Designing a minibinder against ribosomal protein uL23

The starting design is a helical minibinder of 78 residues that lays its second and fourth helices against uL23, a large ribosomal subunit protein from Pseudomonadota. All structures and binding effects here are computed, so they are plausible estimates rather than measurements.

Target sequence: MNQERLYKVLVGPVISEKSTMLAEKHNQVSFVVAPTATKTEVKAAVELLFKVQVSAVQILNLKGKQKRFGRFMGKRNDVRKAIVTLPQGTEINFAQEVK

Starting binder: SRGLRIGRRIMRAAIRRANRARTRLVAMLHLLAAMLRMLRRGVSPREVIRVFEEAAREHPRHRESLEHYARVLRKAEQ

Here is the predicted structure of the unmutated complex.
Amino acid sequence: MNQERLYKVLVGPVISEKSTMLAEKHNQVSFVVAPTATKTEVKAAVELLFKVQVSAVQILNLKGKQKRFGRFMGKRNDVRKAIVTLPQGTEINFAQEVK
Amino acid sequence: SRGLRIGRRIMRAAIRRANRARTRLVAMLHLLAAMLRMLRRGVSPREVIRVFEEAAREHPRHRESLEHYARVLRKAEQ
């Protein structure tokens, strides 16, 4: 896996009160990902960035909907999201060298 | 440099958010979000690494996470 690709695969984590609770209580982390991102790429990226094993990846393609902004009509882009599940009891430990 | 100014501004906001996080995982999500935002804003990987390394020295509480992201970016530069 090209490491430059890993940074382009993950657009950014979804950080909200709900997603924070899911990360804390259910070991699920959500990301907005590139339109071309695959499960394999997302898994590799998350494992590298968090030094964890990824248990599962689910990809969601959310269609953009036309939204009214006052008198202005706009079109939102489609969003590709990944829901990444970590093994129960996962500890994030960067002090440990990985060989 | 303009990249460093942008990067430092993004990092300051990210540190404030990470300080409020209840878990290390959530704190790391904020720091990751900052790294990715810097790259999308056109801050060079070298400049992002510098910002992360500076922040690691200034914020011992997040040192391991910040150093880790700097290392990941540095390896990508090679």
């Amino acid at each position: 896996m090209n490491q430059e690709r890993l940074y382009k695969v993950l657009v950014g984590p979804v950080i909200s009160e709900k997603s924070t609770m899911l990360a804390e209580k259910h070991n699920q982390v959500s990301f907005v990902v590139a339109p071309t991102a695959t499960k394999t790429e997302v898994k590799a990226a998350v494992e590298l960035l968090f030094k964890v094993q990824v248990s599962a990846v689910q990809i969601l393609n959310l269609k953009g909907k036309q939204k009214r902004f006052g008198r202005f009509m706009g079109k939102r882009n489609d969003v590709r999201k990944a829901i990444v599940t970590l093994p129960q009891g996962t500890e994030i430990n960067f002090a440990q060298e990985v060989k | 440099s303009r990249g460093l100014r942008i990067g430092r501004r993004i990092m300051r906001a990210a540190i404030r958010r990470a300080n409020r996080a209840r878990t290390r995982l959530v704190a790391m999500l904020h720091l990751l979000a900052a790294m990715l935002r810097m790259l999308r804003r056109g801050v060079s990987p070298r400049e992002v690494i510098r910002v992360f390394e500076e922040a690691a020295r200034e914020h011992p509480r997040h040192r391991e996470s910040l150093e880790h992201y700097a290392r990941v970016l540095r390896k990508a530069e090679q």

Binder helix 2 sets L25, M28, L29 and L32 on a hydrophobic surface that includes target P13, I15, L49 and F50, while its R40 hydrogen-bonds to the backbone of target V11. Helix 4 meets target Q3, Y7, L48, L49 and F94. Each design mutates the current lead, meaning the best binder so far.

1. Problem: What do L29->Y and L73->R do to the starting binder? Solution: Predicted affinity decreases, and neither is kept. In helix 2, Y29 hydrogen-bonds to the backbone of target V14 and S30 but gives up leucine's contacts with P13 and I15. In helix 4, R73 still touches target Y7. Either mutation could be responsible.

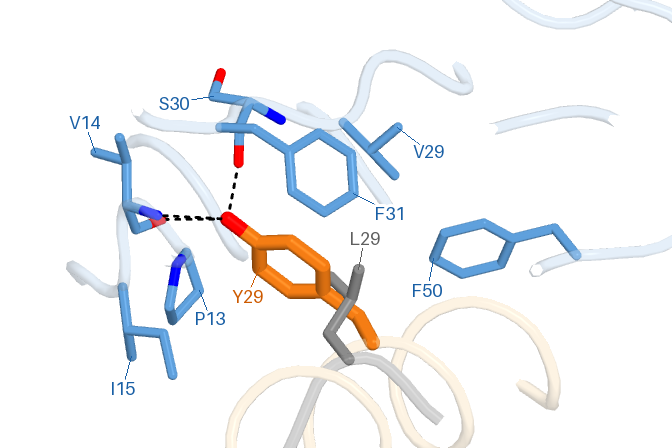
L29->Y near target P13, V14, I15 and S30, with the old side chain gray, the new one orange and target residues blue. Only one of the repeated predictions is pictured each time, with dashes for its possible hydrogen bonds; some don't hold up in repeat predictions, and the text doesn't count them.

2. Problem: How does L36->Q in helix 2 fare? Solution: Predicted affinity is about the same, so L36 stays. Hydrophobic contact with target L10 becomes a hydrogen bond to its backbone, while binder R40 loses its bond to target V11. The gains and losses may cancel.

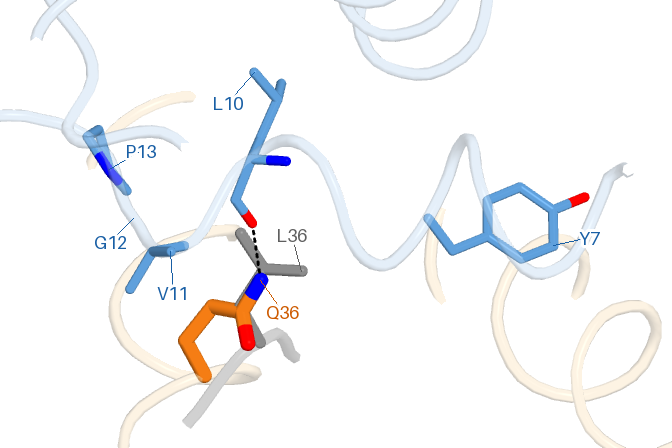
L36->Q beside target L10, V11 and P13.

3. Problem: What follows from R22->L in a loop and V72->W in helix 4? Solution: The pair is predicted to impair binding and is dropped. L22 engages target E24 and W72 spreads over target Y7, L48 and L49, but hydrogen bonds from binder positions 72 and 68 disappear. The added bulk may not repay those losses.

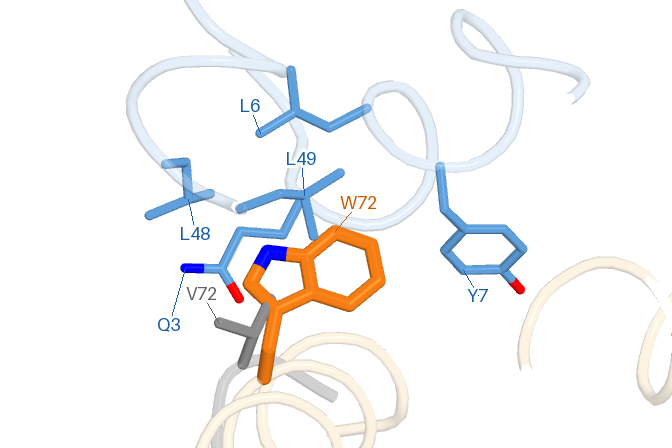
V72->W among target Y7, L48 and L49.

4. Problem: What about H30->F with L32->V, both in helix 2? Solution: Predicted affinity hardly moves, and the current lead stands. F30 rests on target I15 as histidine does. The shorter V32 keeps target F50 but loses L49, whose backbone gains a hydrogen bond from binder Y69, perhaps in compensation.

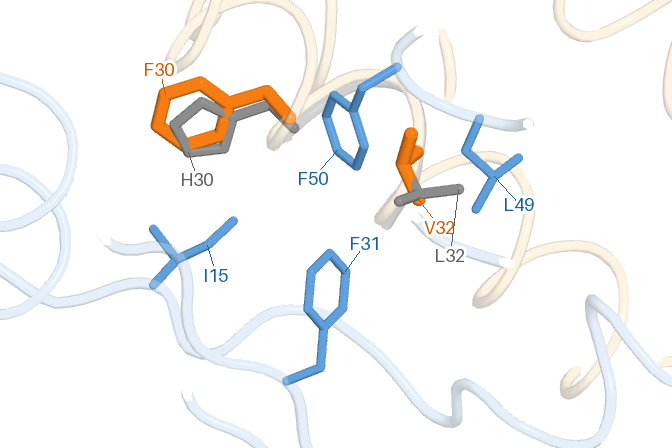
H30->F and L32->V with target I15, L49 and F50.

5. Problem: What is the effect of L73->S? Solution: Predicted affinity is lower, so L73 remains. Serine hydrogen-bonds to target Q3 instead of leaning on Y7, and binder V72 and A76 also lose packing. Nonpolar contact with the aromatic ring seems worth more than this polar bond.

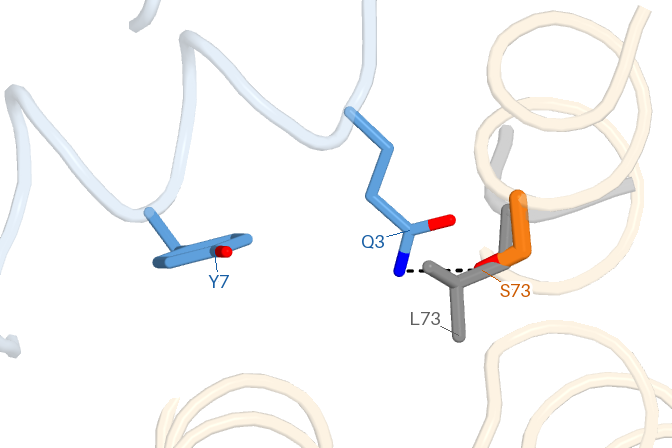
L73->S near target Q3 and Y7.

6. Problem: How does the charge reversal K75->D in helix 4 fare? Solution: Predicted affinity increases, making this the current lead. Lysine only grazes target Q3, and aspartate only grazes target K51. The binder shifts, gaining contacts with target F31, L49 and F50 while its L25 and M28 lose some. Attraction to K51 may help, but the direct contacts do not settle the cause.

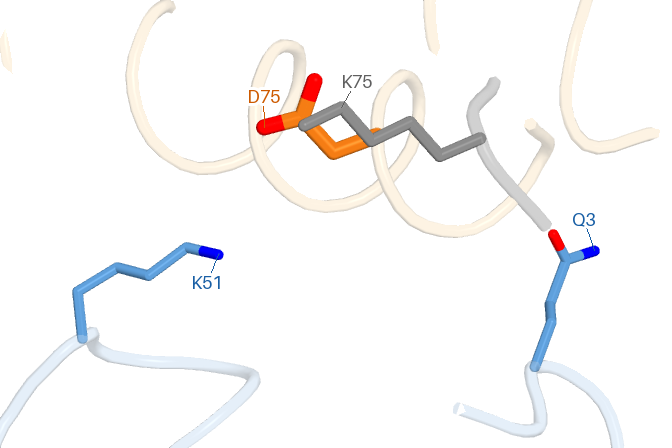
K75->D with target Q3 and K51.

7. Problem: What happens with Y69->N in helix 4? Solution: Predicted affinity decreases sharply, and the mutation is discarded. Tyrosine brushes target F50, whereas asparagine has no lasting contact, and binder H68 loses F50 too. The drop exceeds what such light contact suggests; the aromatic ring may also support the binder's shape.

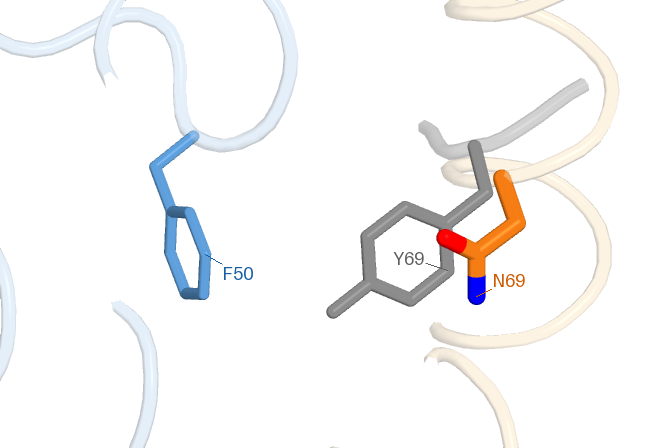
Y69->N near target F50.

8. Problem: What do V26->M in helix 2 and Y69->W do together? Solution: They are predicted to improve binding, and both join D75 in the current lead. M26 touches target T20 just as valine does, while W69 settles on target L49 and F50, replacing tyrosine's glancing contact. The larger ring plausibly covers this patch better, though this design cannot separate the mutations.

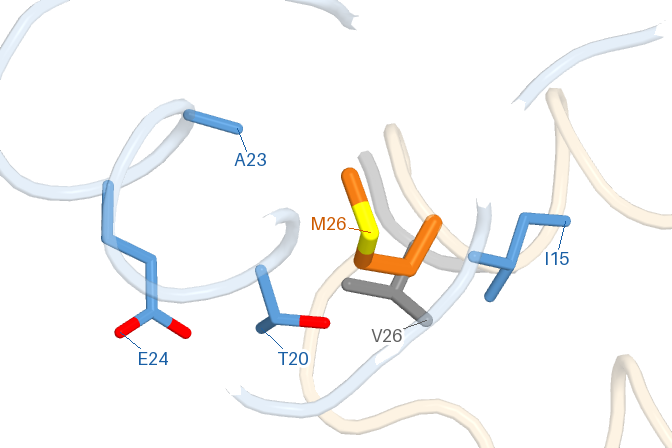
V26->M near target I15, T20, A23 and E24.

9. Problem: How does R40->E in helix 2 fare? Solution: Predicted affinity is lower, so R40 stays. Arginine lies against target V11 and donates a hydrogen bond to its backbone. The shorter, negative glutamate cannot donate that bond and finds no stable partner.

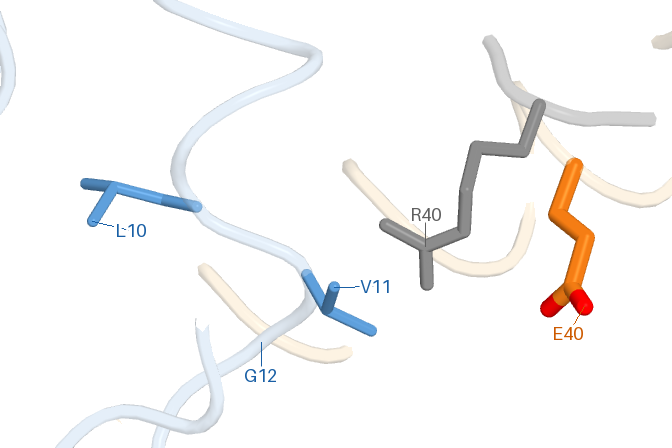
R40->E beside target L10, V11 and G12.

10. Problem: What follows from L32->F with H68->V in helix 4? Solution: Predicted affinity is far lower, and both are dropped. In the current lead, L32 nestles among target P13, L49 and F50, while H68 bonds to the backbone of target L49 and touches F94. The mutant cannot be placed reliably on the target, so crowding at 32 and a lost bond at 68 are only possibilities.

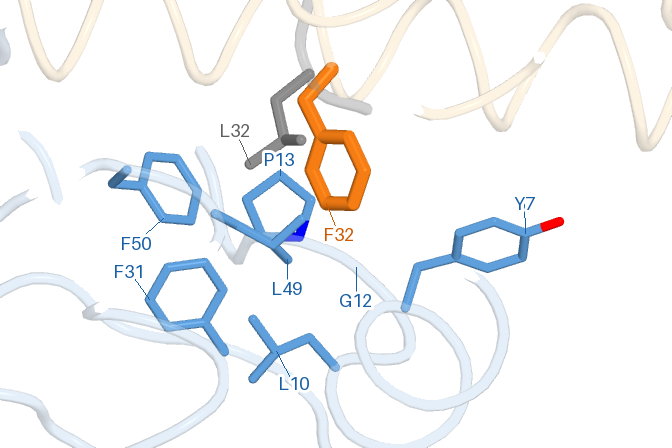
L32->F with target P13, F31, L49 and F50.

11. Problem: What does E64->K in helix 4 do? Solution: Predicted affinity is essentially unchanged, and E64 stays. Lysine trades contact with target F94 for Q96 and a salt bridge to E97, while binder M28 loses target F50. A salt bridge so near the target's chain end may add little.

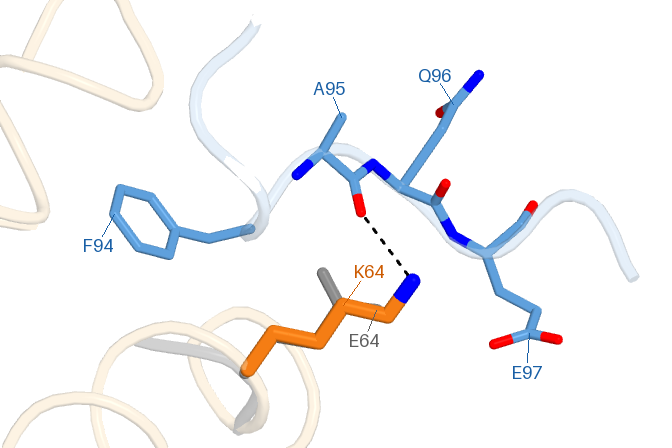
E64->K near target F94, Q96 and E97.

12. Problem: What about L32->Y with S65->W in helix 4? Solution: The pair is predicted to impair binding severely and is not kept. Y32 exchanges target L49 for F31, and W65 covers target F94, which serine only skims. However, binder L29 comes off target P13 and I15, suggesting that one or both rings prop the surfaces apart.

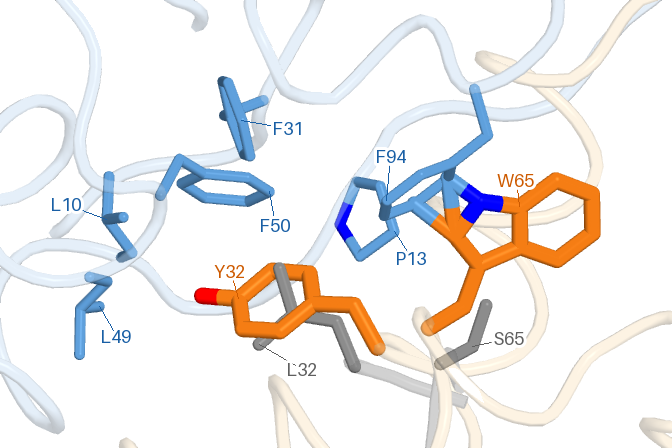
L32->Y and S65->W with target P13, F31, F50 and F94.

13. Problem: How do R22->G in the loop and L39->S in helix 2 fare? Solution: Predicted affinity decreases greatly, so neither carries forward. G22 loses arginine's faint contacts with target E17, T20 and E24. S39 still touches target Y7, but neighboring binder R40 loses its packing against target V11. A looser loop, lost charge attraction or reduced hydrophobic surface could each contribute.

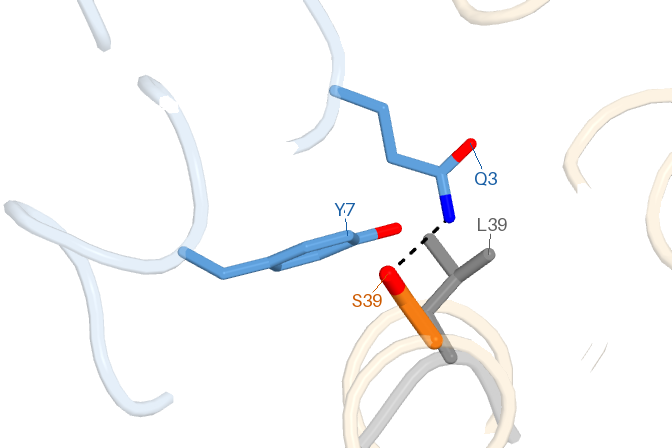
L39->S near target Q3 and Y7.

14. Problem: What happens with the reversion W69->Y, leaving M26 in place? Solution: Predicted affinity decreases, and W69 is retained. Tyrosine only skims target L49 and F50, where tryptophan sits firmly. This isolates position 69 and supports a contribution from the larger ring in design 8.

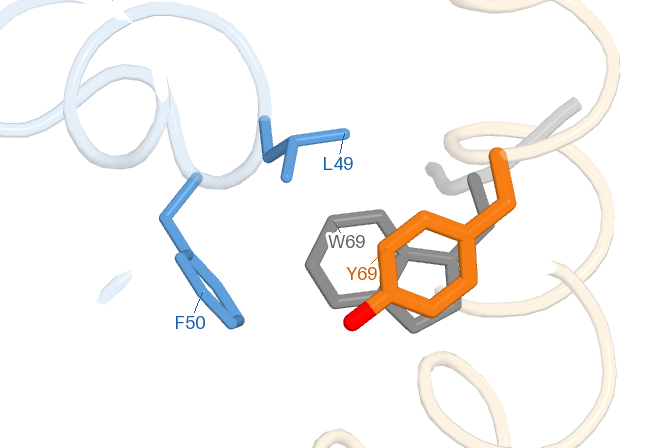
W69->Y beside target L49 and F50.

15. Problem: What do L25->Y and M26->S in helix 2 do? Solution: Predicted affinity is higher, and both enter the current lead. Where leucine makes only marginal contacts, Y25 lies against target T20 and A23, while S26 largely gives up methionine's hold on T20. The binder shifts, bringing L36 onto target V11 and G12 and L73 onto target Y7. The large and small side chains may fit as a pair; neither is tested alone.

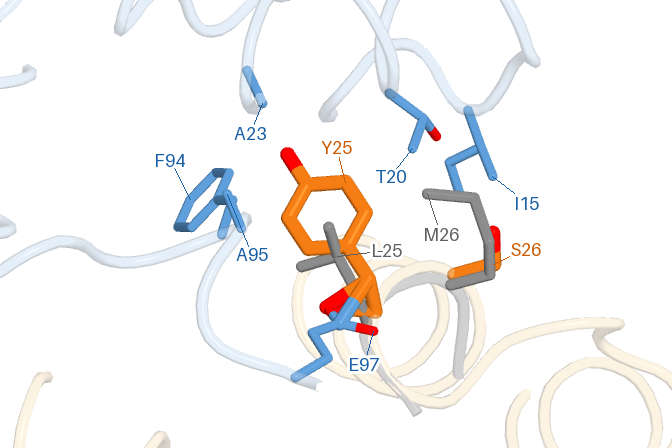
L25->Y and M26->S near target I15, T20 and A23, with the old binder overlaid on the new pose.

16. Problem: What follows from I6->L in helix 1 and R50->E in helix 3? Solution: Predicted affinity stays about level, and neither is adopted. These binder positions make no lasting target contact before or after, which probably explains the indifference.

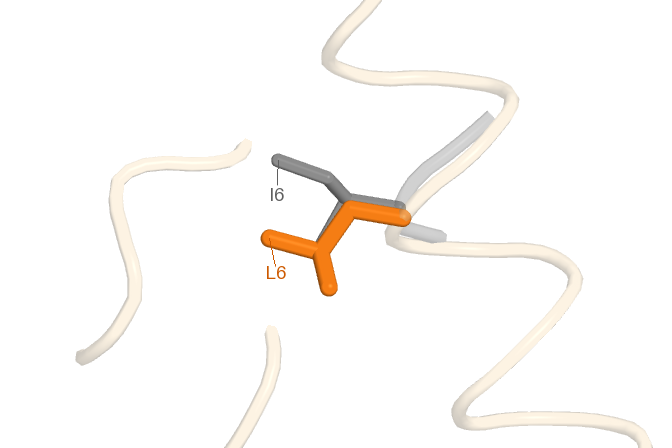
I6->L, with no target residue close enough to draw.

The best binder overall is design 15, which carries L25->Y, V26->S, Y69->W and K75->D relative to the start. Its predicted affinity is far higher than the starting design's, and its interface is modelled with confidence.

Final binder: SRGLRIGRRIMRAAIRRANRARTRYSAMLHLLAAMLRMLRRGVSPREVIRVFEEAAREHPRHRESLEHWARVLRDAEQ

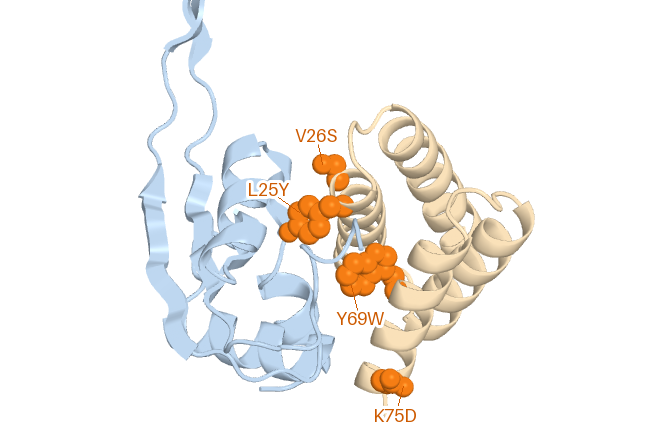
The final complex, with the target pale blue, the binder pale orange and side chains that differ from the start as orange spheres.

The predictions favor a binder that covers the target's hydrophobic surface with well-sized nonpolar side chains. Binder L29, L32 and L36 line target V11, G12, P13, I15 and F50, while binder L39 and L73 meet target Y7. Position 69 favors a large aromatic near target F50, with tryptophan ahead of tyrosine and asparagine far behind, and V72 sits alongside. Around this core, the predictions favor arginine at binder position 40 to bond with the target backbone (at K8 in the final model), aspartate over lysine at 75, and Y25 paired with S26. Binder R22 ends up in a salt bridge with target E17.

They disfavor small polar residues at binder positions 69 and 73 and glutamate at 40. Aromatics at 29, 32 and 72, and G22 with S39, also merit caution, although that evidence comes only from paired mutations. A new hydrogen bond or salt bridge that displaces existing packing brings no predicted gain in these designs.